Engineer: The surface this nanobody covers is a patch of helices and loops, rich in arginine and lysine, on a Bacillales ferric siderophore reductase C-terminal domain-containing protein.

Target: MNLEQYRIEKQHGREGVPIKQLENPEVIAEVVGRYARVSDIKLESTAASLVMKRYAVMTAAAALEYYGLYEGKKDWLKEAAFHFDHFVLLEGDQMPDMDRDWKTVVFAEHLTPMVHHFSKTCKIPQRILWENIAVRMQAVFRKKAAEYPQEQLEALFIEITDPEAEWTGVDTNPFTKYLQRPESWDVIPVRETCCRLYQIKEGQEQPYCGNCPLR

Starting nanobody: EVQLVESGGGVVQPGGSLRLSCAASGFTFEGYVMYWYRQAAGIERELIASIFPNGSTYYVDSVKGRFTISRDNSENTMYLQMNSLRAEDTGLYYCASNDLLGLSPDDVWDEYWGQGTLVTVSS

Analyst: Every structure and binding effect here is computed; none of these nanobodies has been made or assayed. Numbering runs sequentially along each chain, with no antibody scheme.

Engineer: The binder's Gly31, in CDR1, has no stable contact with the target. What does Gly31→Tyr do?

Analyst: It gives a predicted gain and becomes the current lead. The tyrosine rests against target Ile200, Lys201 and Pro207, probably covering surface that glycine cannot reach.

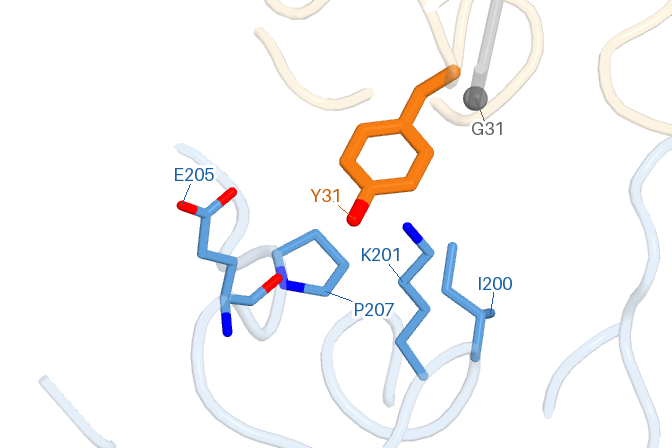
Gly31→Tyr near target Ile200, Lys201 and Pro207, with the old side chain gray, the new one orange and target residues blue. Each close-up shows one of several predicted models, with close polar atoms joined by dashes; a bond that most other predictions lack is treated as absent in the text.

Engineer: In CDR3, Val108 sits against target Tyr6 and Val57. What about Val108→Asp?

Analyst: That mutant is less likely to bind, by the model. Aspartate finds no lasting partner, the pose shifts, and hydrogen bonds to target Tyr35 and Val38 disappear. A charge seems poorly suited to this nonpolar spot.

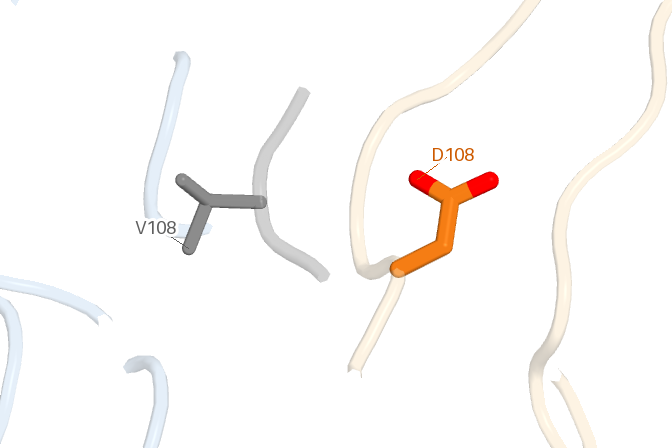
Val108→Asp, with the old binder superimposed on the new pose.

Engineer: Asn98 in CDR3 hydrogen-bonds to target Arg54. How does Asn98→Leu fare?

Analyst: Predicted binding is about the same, so asparagine stays. Leucine lies against target Arg7, Arg54 and Phe87, and that packing may offset the lost hydrogen bond.

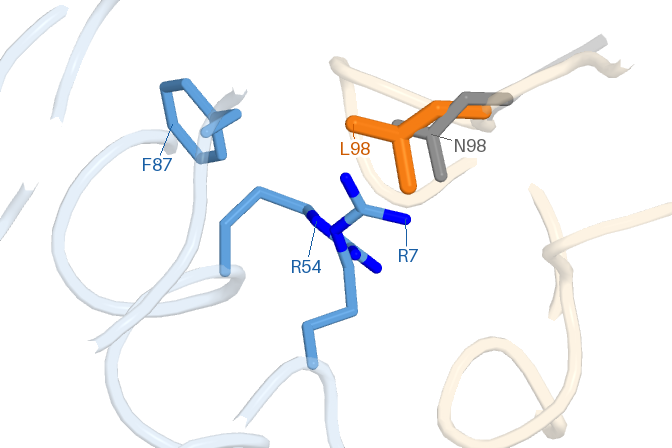
Asn98→Leu with target Arg7, Arg54 and Phe87.

Engineer: Suppose Tyr31→Glu replaces the ring touching target Ile200, Lys201 and Pro207?

Analyst: The substitution is expected to reduce affinity. Glutamate forms a salt bridge with Lys201, but apparently one exposed charge pair cannot replace the ring's broader packing.

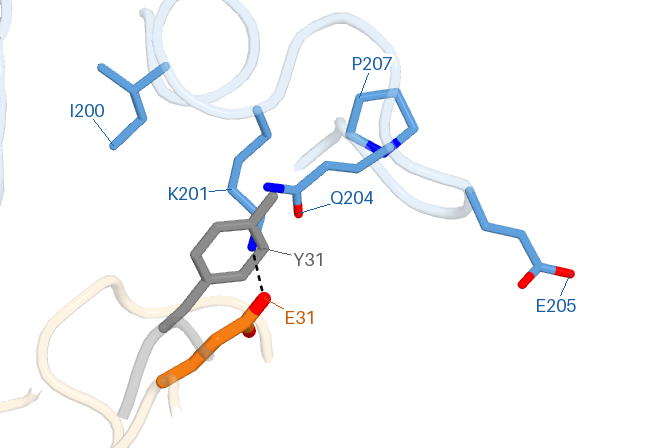
Tyr31→Glu beside target Ile200, Lys201, Glu205 and Pro207.

Engineer: Ser104 in CDR3 hydrogen-bonds through its backbone to target Arg136. What happens with Ser104→Ala?

Analyst: The prediction hardly moves, and the current lead keeps serine. Alanine has no persistent target contact, which suggests that both that bond and the hydroxyl are dispensable.

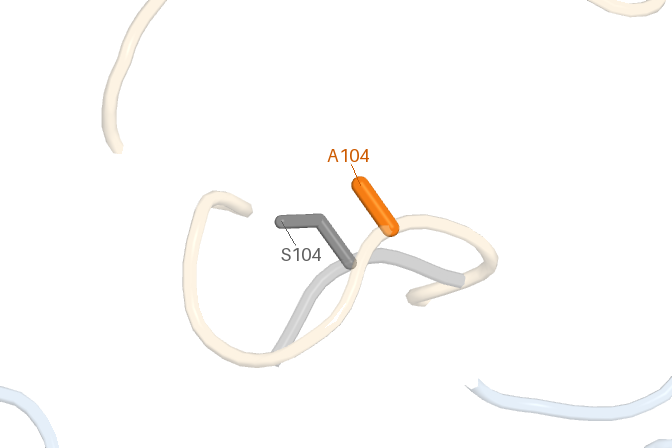
Ser104→Ala in the binder.

Engineer: Nearby, the backbone of Gly102 hydrogen-bonds to target Lys53 and Arg136. And Gly102→Arg?

Analyst: A predicted loss. Both bonds go, and arginine only grazes target Leu197. A long, positive side chain probably fits badly where the loop passes close to basic residues.

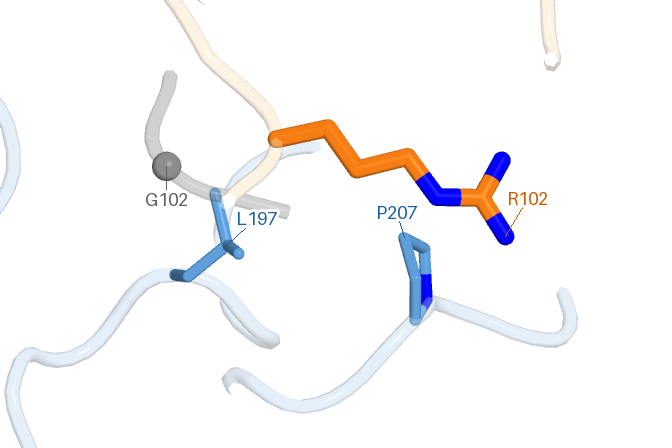
Gly102→Arg near target Leu197 and Pro207, with the old binder overlaid on the new pose.

Engineer: Tyr31→Phe removes the hydroxyl from the residue contacting target Ile200, Lys201 and Pro207. What follows?

Analyst: By the model, this mutant is less likely to bind. Phenylalanine keeps Lys201 and Pro207 but loses Ile200, so the hydroxyl may extend the ring's reach or help position it.

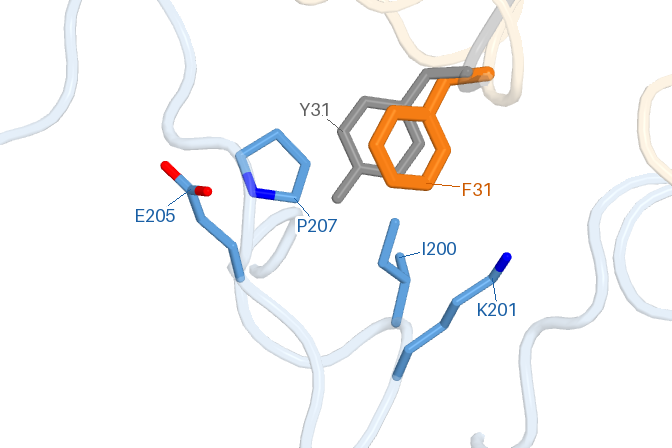
Tyr31→Phe with target Ile200, Lys201 and Pro207.

Engineer: And Tyr31→Arg, at that same contact?

Analyst: It is expected to reduce affinity, so tyrosine stays. Arginine merely brushes target Pro207. It probably lacks the right shape, and target Lys201 may repel it.

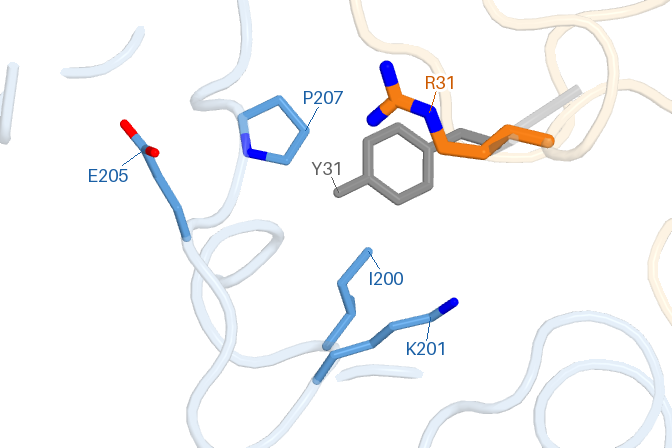
Tyr31→Arg with target Ile200, Lys201 and Pro207.

Engineer: Asp99 in CDR3 makes only glancing contact with target Arg54. How does Asp99→Tyr compare?

Analyst: It comes out as a predicted loss. Tyrosine touches Arg54 just as lightly, while binder Leu100 loses its contact with that arginine and binder Tyr31 loses target Pro207. The bulk may disturb neighboring residues, and losing a negative charge near a basic surface could contribute.

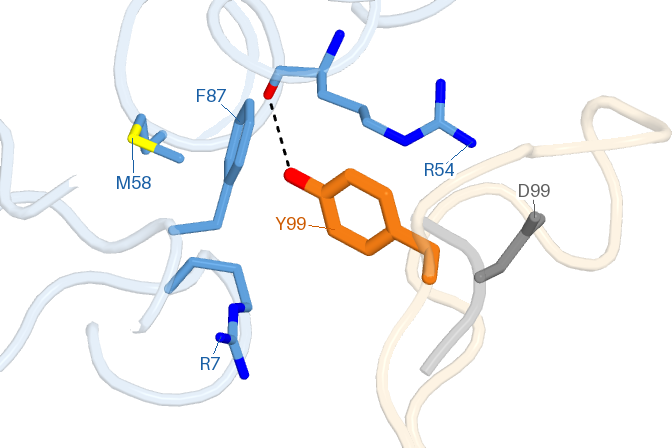
Asp99→Tyr among target Arg7, Arg54, Met58 and Phe87.

Engineer: Back at Ser104, with its backbone bond to target Arg136, what does Ser104→Gly do?

Analyst: The model makes this mutant less likely to bind. Glycine just skims target Gly210, binder Leu101 loses target Leu197, and binder Gly102 loses its bond to target Lys53. Since alanine is tolerated, added loop flexibility is a plausible cause.

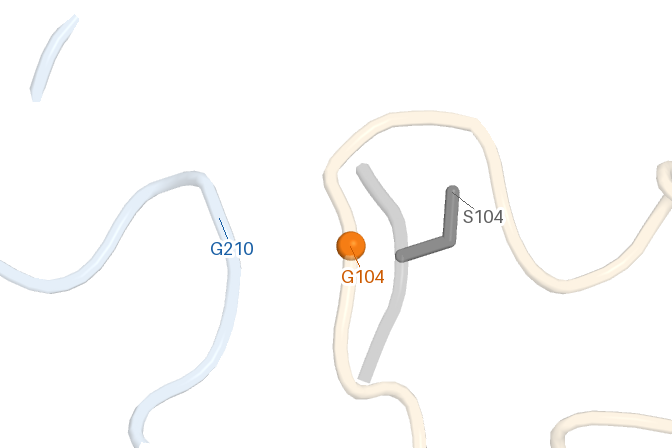
Ser104→Gly beside target Gly210.

Engineer: Trp109 in CDR3 lies along target Lys143 and Lys144. What about Trp109→Asp?

Analyst: A large predicted loss. Aspartate still touches Lys143, but loses Lys144 and forms no salt bridge. These lysines seem to offer their hydrocarbon stems to a broad ring, which a small acid cannot mimic.

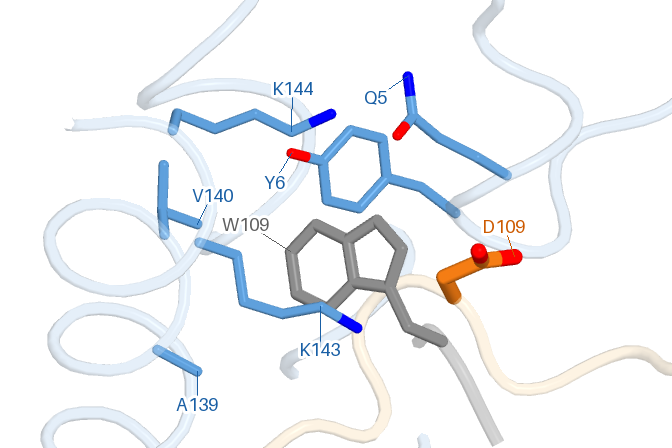
Trp109→Asp with target Gln5, Tyr6, Ala139, Val140, Lys143 and Lys144.

Engineer: Asp107 in CDR3 presses against target Arg136 and forms a salt bridge with it. What comes of Asp107→Pro?

Analyst: It is expected to enhance affinity, and joins Tyr31 in the current lead. Proline meets target Ala139, and binder Phe52 gains contact with target His86. Proline may hold the loop in a favorable shape, outweighing the lost salt bridge.

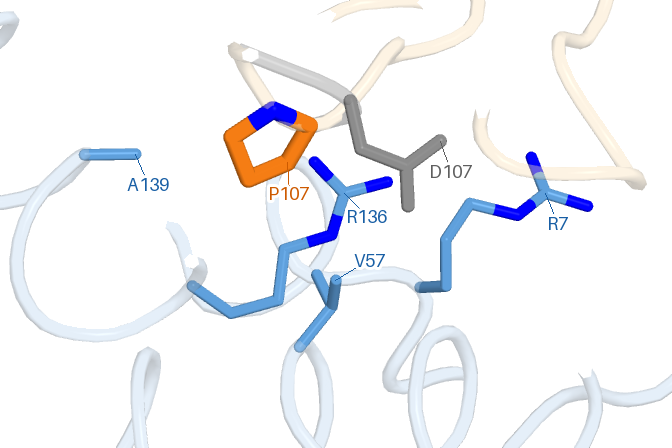
Asp107→Pro among target Arg7, Val57, Arg136 and Ala139.

Engineer: Pro105, in the same loop, touches target Ile188 and Gly210, while its backbone hydrogen-bonds to target Arg136 and Arg142. And Pro105→Ala?

Analyst: Predicted affinity is essentially unchanged, and proline stays. Alanine preserves all those contacts, so they appear not to require the ring.

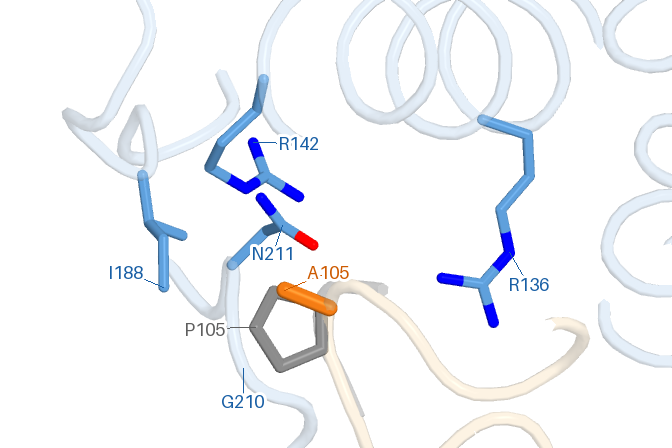
Pro105→Ala with target Arg136, Arg142, Ile188 and Gly210.

Engineer: Its neighbor Asp106 forms a salt bridge with target Arg142 and leans on target Lys143. How does Asp106→Arg turn out?

Analyst: That mutant is far less likely to bind, by the model. No reliable pose emerges, so its contacts cannot be described. Repulsion from those two positive residues is the likely reason.

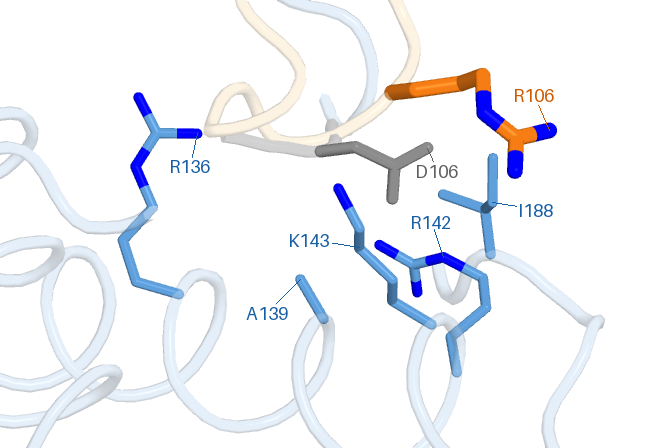
Asp106→Arg near target Arg136, Arg142 and Lys143.

Engineer: Val33 in CDR1 has no consistent target contact. What does Val33→Leu bring?

Analyst: A predicted gain, which the current lead takes on. Leucine only brushes target His86. Binder Val108 gains target Arg7, while binder Phe52 loses His86 and binder Leu100 loses target Phe87. These mixed changes do not clearly explain the result.

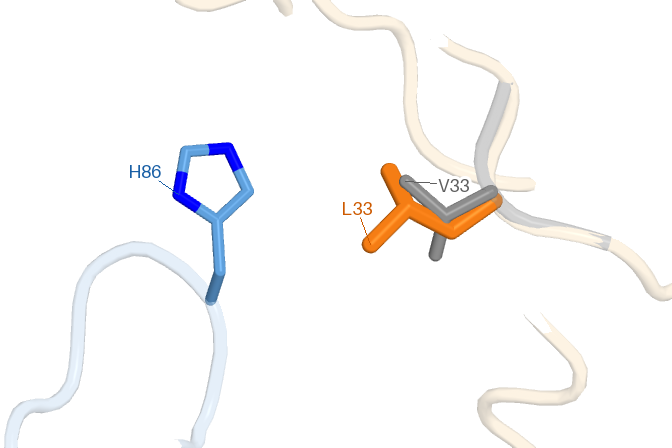
Val33→Leu beside target His86.

Engineer: Which design is best overall?

Analyst: Gly31→Tyr/Val33→Leu/Asp107→Pro. By the model, it is far more likely to bind than the starting nanobody, and its interface is predicted with confidence.

Final sequence: EVQLVESGGGVVQPGGSLRLSCAASGFTFEYYLMYWYRQAAGIERELIASIFPNGSTYYVDSVKGRFTISRDNSENTMYLQMNSLRAEDTGLYYCASNDLLGLSPDPVWDEYWGQGTLVTVSS

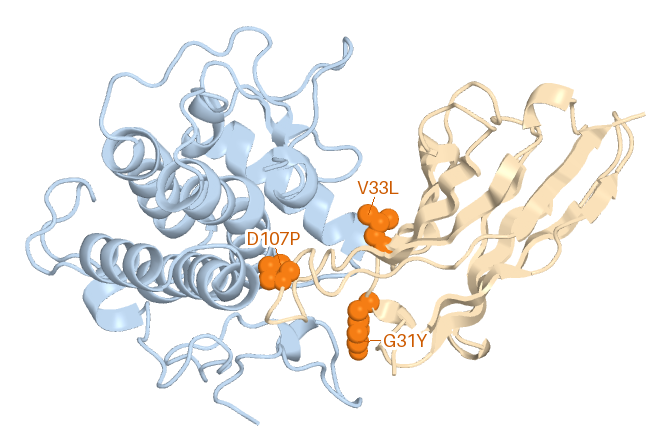
The final complex, with the target pale blue, the binder pale orange and side chains that differ from the start as orange spheres.

Engineer: So what does this target want from a binder?

Analyst: The predictions favor an interface carried mainly by CDR3, with an acid at binder position 106 facing target Arg142, a nonpolar side chain at 108, and a broad aromatic at 109 against target Lys143 and Lys144. Loop shape appears to matter too, favoring glycine at 102, serine or alanine at 104, and proline at 107. Position 98 tolerates leucine, and 105 tolerates alanine.

In CDR1, they favor tyrosine at 31 and leucine at 33. Binder Leu100, Leu101 and Leu103 cover target Tyr35 and Leu197, while CDR2's Phe52, Asn54 and Tyr58 meet the patch around target Val38, His86 and Phe87, though no mutant probes those binder positions.

The predictions disfavor arginine at binder positions 31, 102 and especially 106, glycine at 104, tyrosine at 99, and even phenylalanine at 31. Although the target surface is basic, they also disfavor acids at 31, 108 and 109, where packing appears to matter more than charge.